Researcher: The target is the citrate lyase acyl carrier protein from Streptomyces.

Target sequence: MTDSTTAHAVTVGTRQSGDVLVVLRPHPRLVLRVHSPVADLVGDRLRTLGLEALRAAGITAAGVEIHDNAASEWIVRARLRTAVRRWHAATAGEAQATTAPAREEKP

Starting minibinder sequence: VNKEIIEKLGREAIKEVKEEAKKNGLSDDKIEKLARAIGKKMDIFKENDDFDEEEVEEALKSLVPYLLKKYLN

Here is the predicted structure of the unmutated complex.
Amino acid sequence: MTDSTTAHAVTVGTRQSGDVLVVLRPHPRLVLRVHSPVADLVGDRLRTLGLEALRAAGITAAGVEIHDNAASEWIVRARLRTAVRRWHAATAGEAQATTAPAREEKP
Amino acid sequence: VNKEIIEKLGREAIKEVKEEAKKNGLSDDKIEKLARAIGKKMDIFKENDDFDEEEVEEALKSLVPYLLKKYLN
């Protein structure tokens, strides 16, 4: 049986050239890892972009992995924006589902 | 994502950025260069099928400030 924490993981983007793969997972603290074939050049900047996106979204506890493959910074920001939106949507959807009955379940 | 949706979202972004650029006093020449830059970047969404409509919308929220900042300085 797989780890249940992966049921709440958010994955956005791809490993293709010019793209970035972003993974957000539940974690007790804010932990961020950056992977890039050019990490010596861009690793600190990618880390800064990831932290900025999470802080702007009010996320103080999550595991973040950024797998860069030469993405432009605006692409990195774009994938991070989608990742944090989907992270919040998953959390809000769970809370809303537990507090109010939705429509009848379909057979 | 559908090419027609990408093109629609790109035109909307260009319209909004032109209005903002005019408010900030950019010349017509710079405004047209900015609009062309946005249009060129939209090709990324045509080349990468992973972006759905929501993702293109979110990406444009990142792209527009990025490009506008370059032209305001």
């Amino acid at each position: 049986m797989t780890d249940s924490t992966t049921a709440h993981a958010v994955t956005v983007g791809t490993r293709q050239s010019g793209d970035v793969l972003v993974v957000l997972r539940p974690h007790p603290r804010l932990v961020l890892r950056v992977h890039s074939p050019v990490a010596d050049l861009v690793g600190d900047r990618l880390r800064t972009l990831g932290l900025e996106a999470l802080r702007a979204a009010g996320i103080t506890a999550a595991g973040v992995e950024i797998h860069d493959n030469a993405a432009s910074e605006w692409i990195v920001r774009a994938r991070l924006r989608t990742a944090v939106r989907r992270w919040h949507a998953a959390t809000a959807g769970e809370a809303q589902a537990t507090t109010a009955p939705a429509r009848e379940e379909k057979p | 994502v559908n090419k027609e949706i990408i093109e629609k979202l790109g035109r909307e972004a260009i319209k909004e950025v032109k209005e903002e650029a005019k408010k900030n006093g950019l010349s017509d020449d710079k405004i047209e260069k900015l609009a062309r830059a946005i249009g060129k970047k939209m090709d990324i969404f045509k080349e990468n099928d992973d972006f759905d409509e929501e993702e293109v919308e979110e990406a444009l929220k990142s792209l527009v400030p990025y490009l506008l900042k370059k032209y305001l300085n």

Modeller: Every structure and every effect on binding here is a computed prediction, not a measurement.

Researcher: The first mutant changes the binder's third helix: Glu55 to Lys, Glu58 to Tyr and Ala59 to Leu. Does it hold the target more tightly than our reference, the starting design?

Modeller: Seemingly not; its predicted grip loosens greatly, and no reliable pose emerges. In the reference, Glu55 forms salt bridges with the target's Arg79 and Arg86, and Glu58 with its Arg81 and Arg85. Removing both acids and adding a positive charge probably suits these arginines badly, though the bulkier residue 59 may contribute.

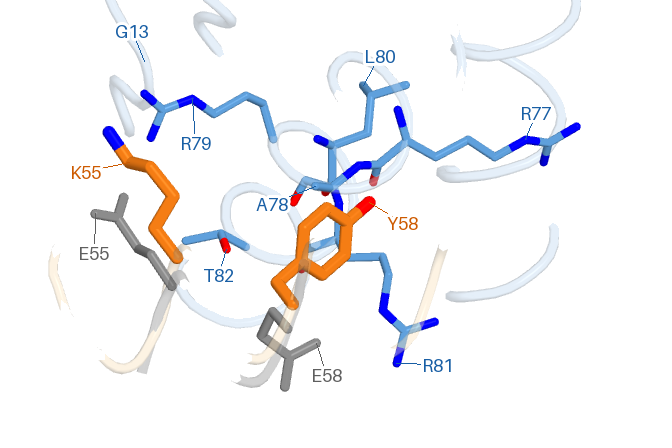
Glu55 to Lys and Glu58 to Tyr, overlaid on the reference pose near target Arg79 and Arg81, with old side chains gray, new ones orange and target residues blue. The close-ups each come from a single predicted structure, whose polar contacts are dashed; some don't hold up in repeat predictions, and the text doesn't count them.

Researcher: Does Phe51 to Val, in the loop before that helix, make the binder stickier?

Modeller: No, it is predicted to be far less sticky. Phe51 lies against the target's Arg79, and with valine there is no dependable placement. A short, branched side chain presumably cannot replace the ring's broad surface.

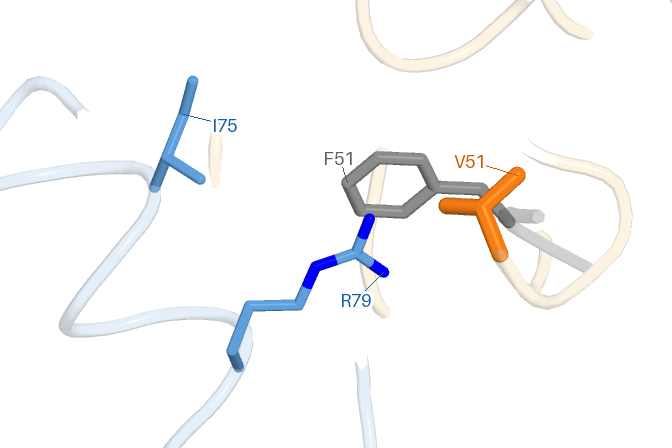
Phe51 to Val, with target Ile75 and Arg79.

Researcher: Which way does affinity move with Asp50 to Leu, in the same loop?

Modeller: Sharply downward, in the prediction. Asp50 touches the target's Thr14 and pairs with its Arg79. Leucine instead rests against the target's Gln16 and Asp19, holding Arg79 through a backbone hydrogen bond. The binder's Asn48 also loses its hydrogen bond to Asp19, and its Ile44 leaves the target's Trp74 and Ile75, suggesting the acid positions this whole region.

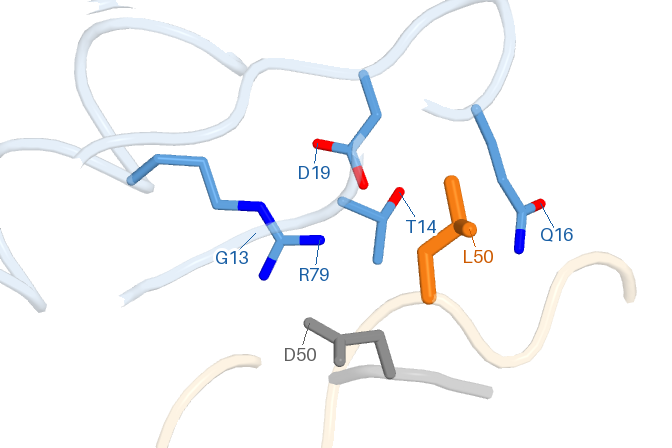
Asp50 to Leu, with target Thr14, Gln16, Asp19 and Arg79.

Researcher: How would Glu55 to Ser alter engagement with the target?

Modeller: It greatly weakens predicted engagement, leaving the pose uncertain. Serine is short and neutral, so it cannot reproduce glutamate's salt bridges to the target's Arg79 and Arg86, and may not reach its Thr82. Losing this acid is costly even without charge reversal.

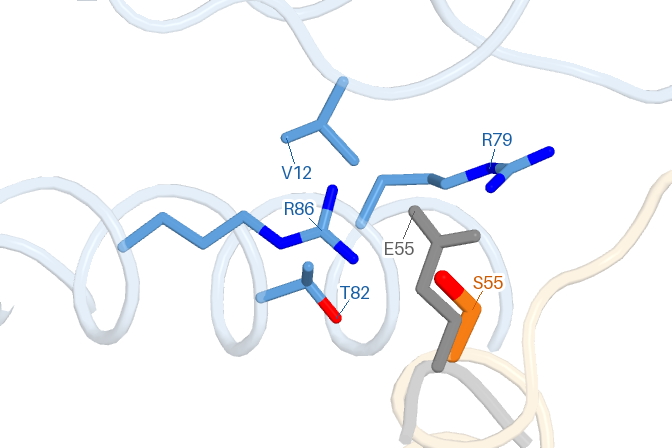
Glu55 to Ser, overlaid on the reference pose near target Arg79, Thr82 and Arg86.

Researcher: Claim: a mutant with Phe45 to Tyr, Glu54 to Ala and Ser62 to Gly binds about as well as the reference. True or false?

Modeller: False; it is predicted to bind far worse, with no settled pose. Phe45, in the second helix, leans on the target's Trp74. In the third, Glu54 pairs with the target's Arg85 and Arg86, and Ser62 touches its Arg77 and Ala78. The added hydroxyl, lost charge or helix-loosening glycine could each be responsible.

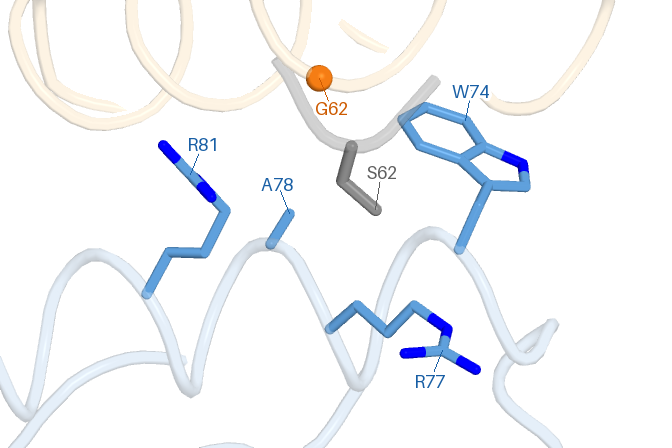
Ser62 to Gly, overlaid on the reference pose near target Trp74, Arg77, Ala78 and Arg81.

Researcher: Suppose we introduce Phe51 to Trp and Ala59 to Val. What happens to binding?

Modeller: It is expected to weaken greatly, and no trustworthy complex forms. Phe51 sits on the target's Arg79, while Ala59 only grazes its Trp74 and Ala78. Both replacements are larger, so crowding is plausible, but neither can be singled out.

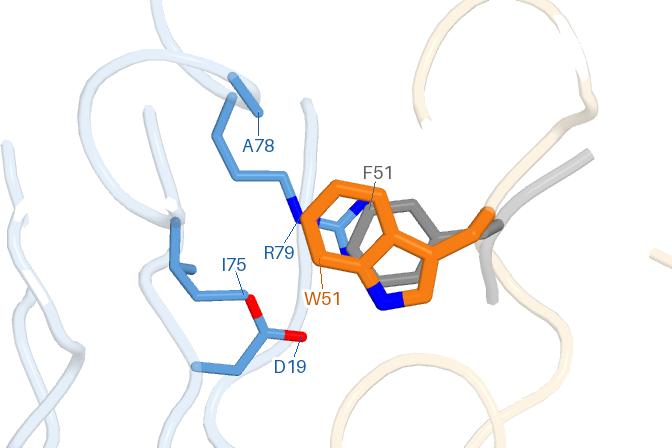
Phe51 to Trp, with target Asp19, Ile75, Ala78 and Arg79.

Researcher: Does the Glu55 to Tyr mutant hold on more tightly?

Modeller: Seemingly not; its modelled grip is far looser and its position unresolved. Tyrosine has ample reach but no charge for the target's Arg79 and Arg86. Since small and large neutral residues both fare badly, the acid itself appears to matter.

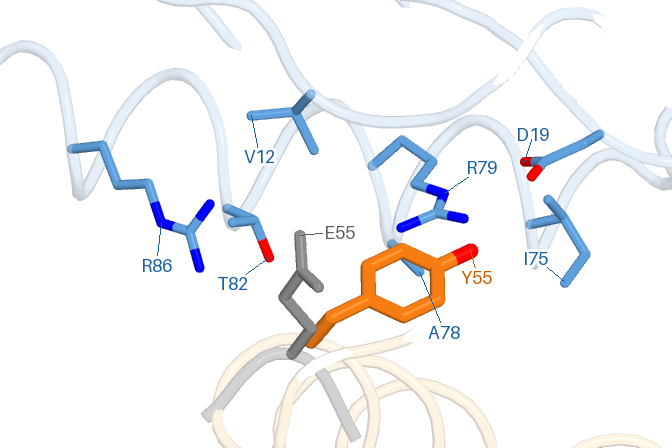
Glu55 to Tyr, overlaid on the reference pose near target Arg79, Thr82 and Arg86.

Researcher: Do Lys41 to Arg, in the second helix, and Lys61 to Phe, in the third, make it stickier?

Modeller: No, the prediction is less sticky. Arginine keeps the contact with the target's Trp74. Phenylalanine removes a positive charge near the target's Arg81 and Arg85, but finds no lasting contact itself. The binder's Glu58 loses its backbone hydrogen bond to Arg81, and its Ser62 leaves the target's Arg77. Relieving repulsion apparently isn't enough in this pairing.

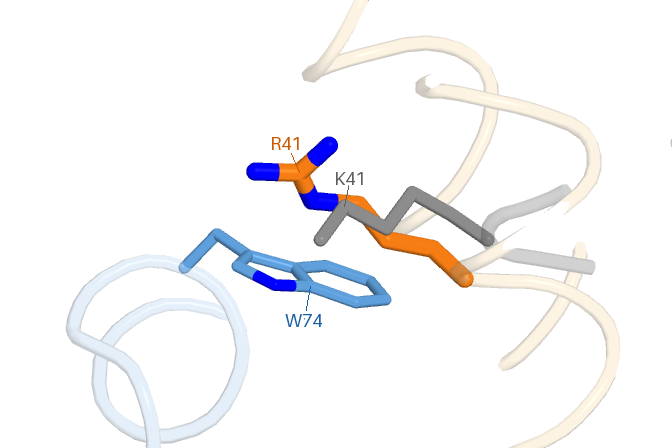
Lys41 to Arg, with target Trp74.

Researcher: Where does affinity go with Phe45 to Tyr, Asn48 to Val and Lys61 to Pro?

Modeller: Steeply downward by prediction, without a credible pose. Valine cannot make the side-chain hydrogen bonds that loop residue Asn48 can offer the target's Asp19, proline may disrupt the third helix, and tyrosine adds polarity beside the target's Trp74. Their effects can't be separated.

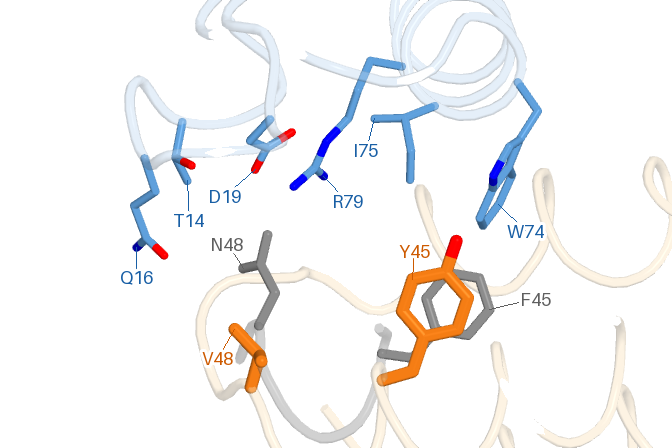
Asn48 to Val and Phe45 to Tyr, overlaid on the reference pose near target Asp19 and Trp74.

Researcher: How would Glu54 to Arg, Glu58 to Gln and Tyr66 to Phe affect engagement?

Modeller: They weaken computed engagement severely, and the binder has no clear placement. Both acids pair with target arginines, including Arg85, so reversing one and neutralizing the other is the likely trouble. Tyr66, on the target's Trp74 in the reference, loses only its hydroxyl, though that isn't tested alone.

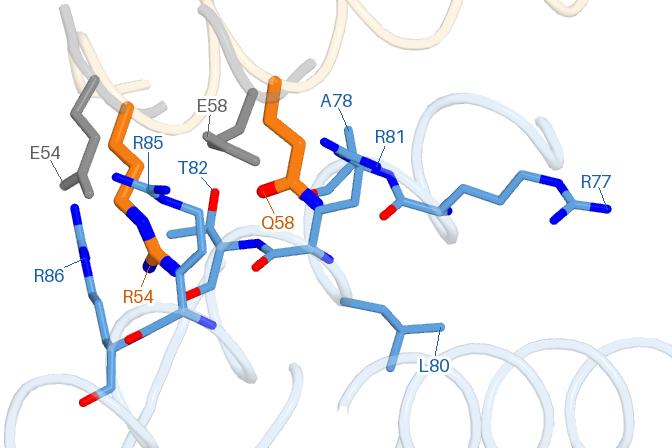
Glu58 to Gln and Glu54 to Arg, overlaid on the reference pose near target Arg81, Arg85 and Arg86.

Researcher: Claim: Asp50 to Ala with Tyr66 to Leu leaves binding about equal. True or false?

Modeller: False; predicted binding is worse. Leucine still touches the target's Trp74, but alanine trades the salt bridge with its Arg79 for a backbone hydrogen bond. As with leucine at 50, the binder's Asn48 lets go of the target's Asp19, again suggesting that Asp50 organizes the loop.

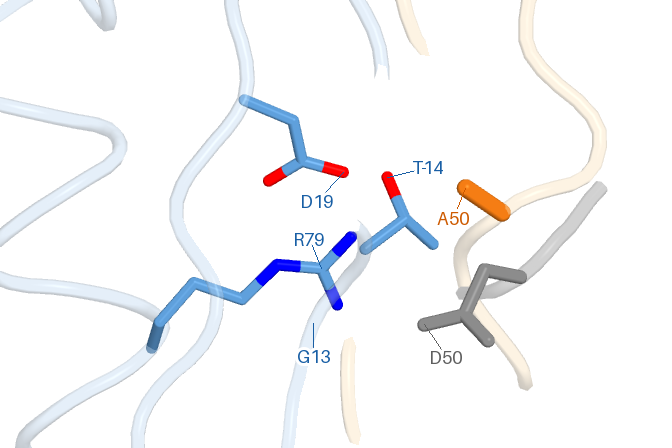
Asp50 to Ala, with target Thr14, Asp19 and Arg79.

Researcher: Suppose the loop takes Phe51 to Tyr and Asp52 to Glu. What happens?

Modeller: Probably little change in predicted binding, so the reference stays. Tyrosine lies on the target's Arg79 as phenylalanine does, and glutamate keeps the salt bridge to its Arg86. Preserving ring and charge seems sufficient here.

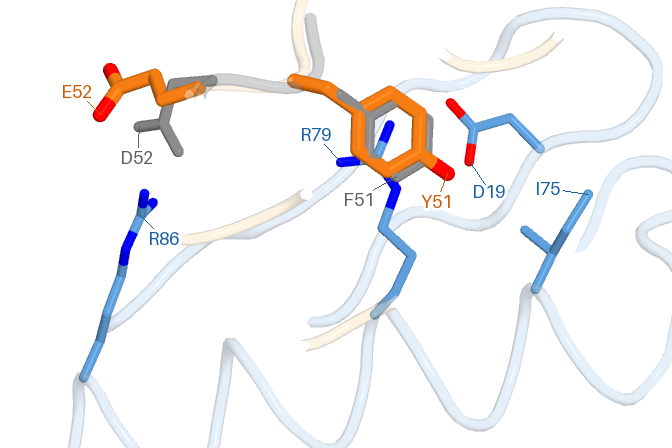
Phe51 to Tyr and Asp52 to Glu, with target Arg79 and Arg86.

Researcher: Does the Phe45 to Leu mutant grip more tightly?

Modeller: Seemingly not; its predicted grip loosens. Leucine still meets the target's Trp74, but the binder's Phe51 replaces its Ile44 against the target's Ile75. The binder's Glu55 loses its salt bridge to the target's Arg86, and Glu58 its backbone bond to Arg81. The smaller side chain may shift how the binder sits.

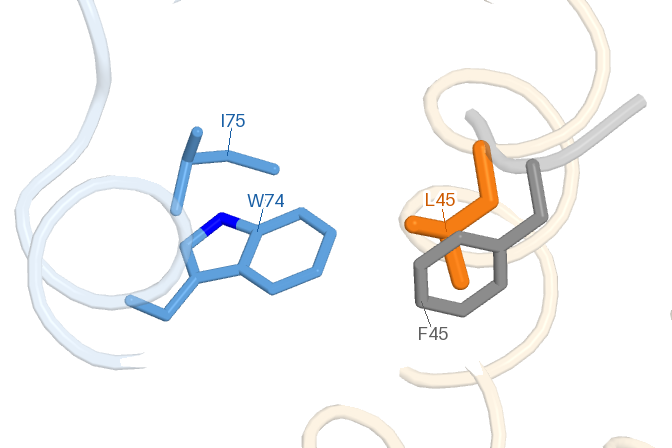
Phe45 to Leu, with target Trp74 and Ile75.

Researcher: Do Asp50 to His and Ser62 to Asp make the binder stickier?

Modeller: No, far less sticky as modelled, with the pose in doubt. Histidine gives up the negative charge facing the target's Arg79. Aspartate puts a charge where serine meets the target's Arg77 and Ala78, and burying it could add to the cost.

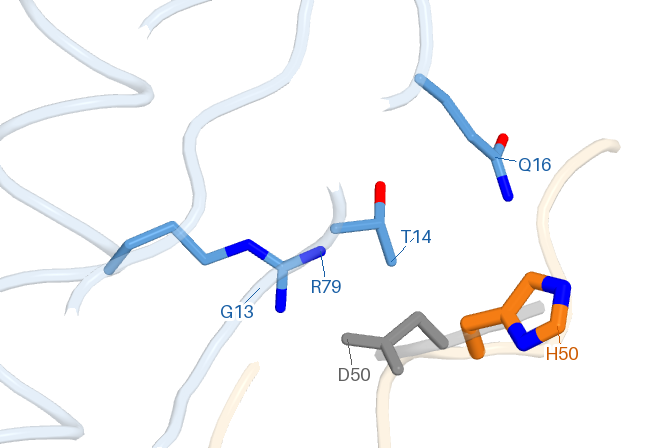
Asp50 to His, overlaid on the reference pose near target Thr14, Gln16 and Arg79.

Researcher: Which direction does affinity take with Lys41 to Ala, Glu54 to Gln and Glu58 to Tyr?

Modeller: Far downward in the prediction, with no convincing complex. Alanine shortens a side chain lying on the target's Trp74, and the other changes remove acids facing its Arg81, Arg85 and Arg86. Every mutant so far lacking an acid at 58 fares badly, though none isolates that position.

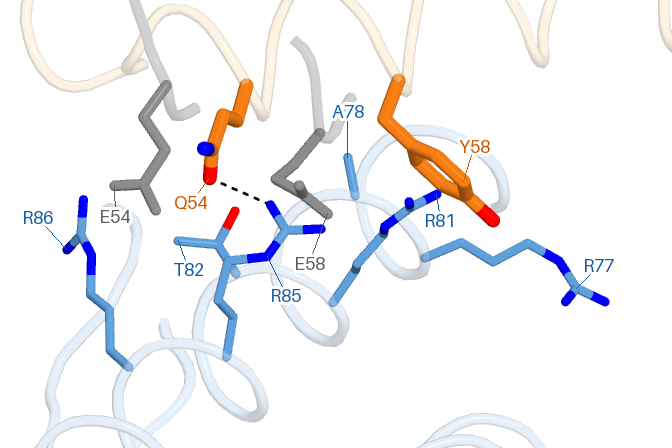
Glu58 to Tyr and Glu54 to Gln, with target Arg81, Arg85 and Arg86.

Researcher: How would Ser62 to Phe change engagement?

Modeller: It strengthens predicted engagement, and this mutant becomes the reference. Serine touches the target's Arg77 and Ala78; the ring keeps those and reaches its Trp74 and Arg81 too. It probably fills space lined by the tryptophan and the arginines' hydrocarbon stems. The binder's Lys61 also stops crowding the like-charged Arg81, although Glu58 loses its backbone bond there.

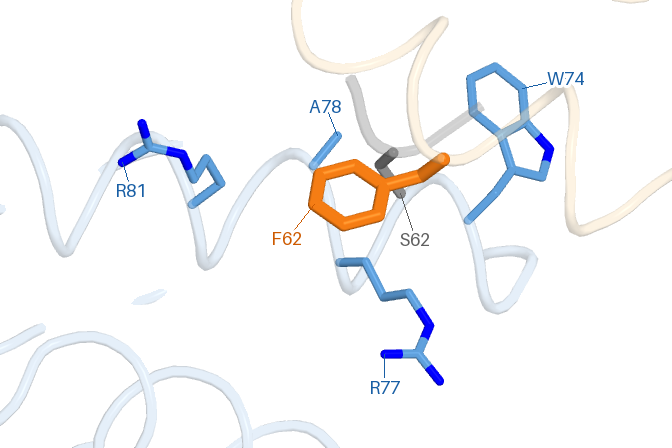
Ser62 to Phe, with target Trp74, Arg77, Ala78 and Arg81.

Researcher: Claim: adding Phe45 to Gln, Glu55 to Lys and Tyr66 to Gln leaves binding about equal to this reference. True or false?

Modeller: False; binding is predicted to be far worse, and no pose is dependable. Polar amides replace rings that rest on the target's Trp74, while a positive charge replaces the acid paired with its Arg79. The binder's Phe62 apparently cannot offset the combination.

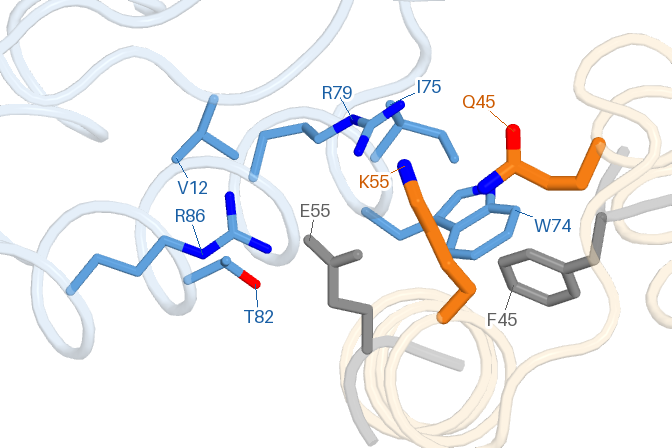
Glu55 to Lys and Phe45 to Gln, overlaid on the reference pose near target Trp74 and Arg79.

Researcher: Suppose we introduce Val17 to Leu and Lys41 to Asn. What happens to binding?

Modeller: It is expected to improve, and both changes carry forward. Asparagine stays against the target's Trp74, adds a hydrogen bond to it and removes a positive charge near an arginine-rich surface. Residue 17, in the first helix, has no persistent target contact either way, but could act through the fold, so credit remains unassigned.

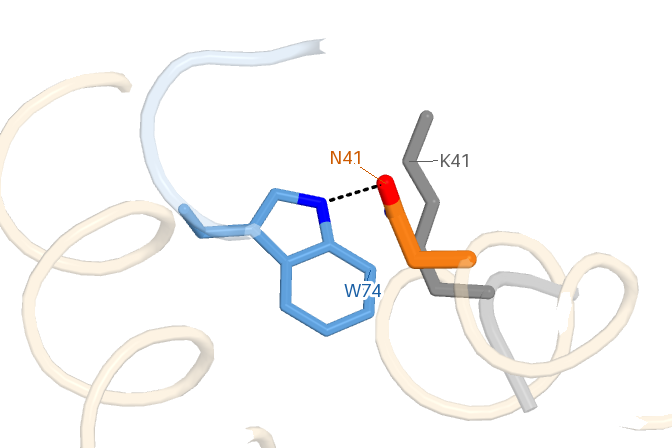
Lys41 to Asn, with target Trp74.

Researcher: Does a mutant with Phe45 to Leu, Glu54 to Gln and Glu58 to Asp hold on more tightly?

Modeller: Seemingly yes, by prediction, and all three carry forward. Aspartate keeps the salt bridges to the target's Arg81 and Arg85 and now nestles against Arg81. Glutamine rests on Arg85, which Glu54 only skims in the reference. Leucine stays on the target's Trp74, and the binder's Phe51 gains the target's Ile75. However, the binder's Asn41 loses its hydrogen bond, and its Glu55 the bridge to the target's Arg86. Leucine at 45 alone is unfavorable in the starting design, so context may matter; the contacts don't fully explain the gain.

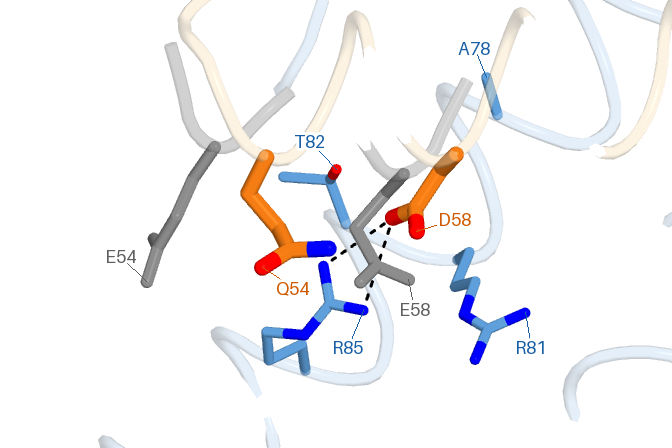
Glu58 to Asp and Glu54 to Gln, with target Arg81, Thr82 and Arg85.

Researcher: Which design is best overall?

Modeller: That last mutant, with a confidently modelled interface and far better predicted binding than the start. It carries Leu17, Asn41, Leu45, Gln54, Asp58 and Phe62.

Final sequence: VNKEIIEKLGREAIKELKEEAKKNGLSDDKIEKLARAIGKNMDILKENDDFDEQEVEDALKFLVPYLLKKYLN

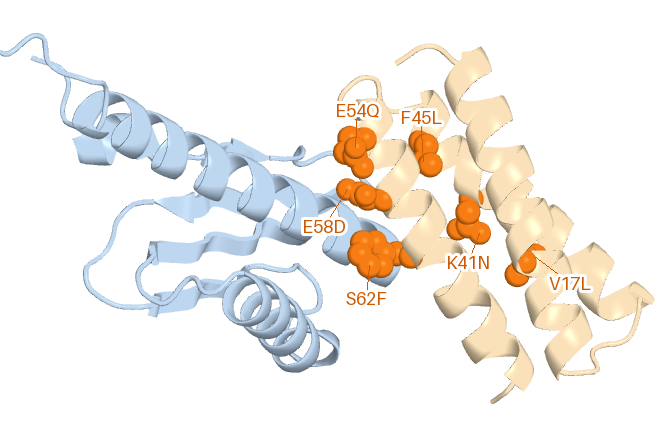
The final complex, with the target pale blue, the binder pale orange and side chains differing from the start as orange spheres.

Researcher: What does this target want from a binder?

Modeller: The predictions favor acids facing its arginines and hydrophobic cover around its Trp74 and Ile75. The binder's Asp50 and Glu55 pair with the target's Arg79, an acid at 52 with Arg86, and one at 58 with Arg81 and Arg85. Position 54 can be neutral glutamine, at least alongside Asp58.

On the binder, they favor phenylalanine at 62, spanning the target's Trp74 to Arg81, and phenylalanine or tyrosine at 51, against Arg79. The binder's Asn41, Leu45, Ala59, Leu63 and Tyr66 surround Trp74, while its Ile44 covers Ile75 and its Asn48 hydrogen-bonds to the target's Asp19.

They disfavor removing the binder's acids at 50 or 55 and shrinking 51 to valine. On weaker evidence, from combined changes, they also disfavor losing the acid at 58, adding positive charge opposite the arginines, making 45 and 66 more polar, and putting glycine or proline in the third helix.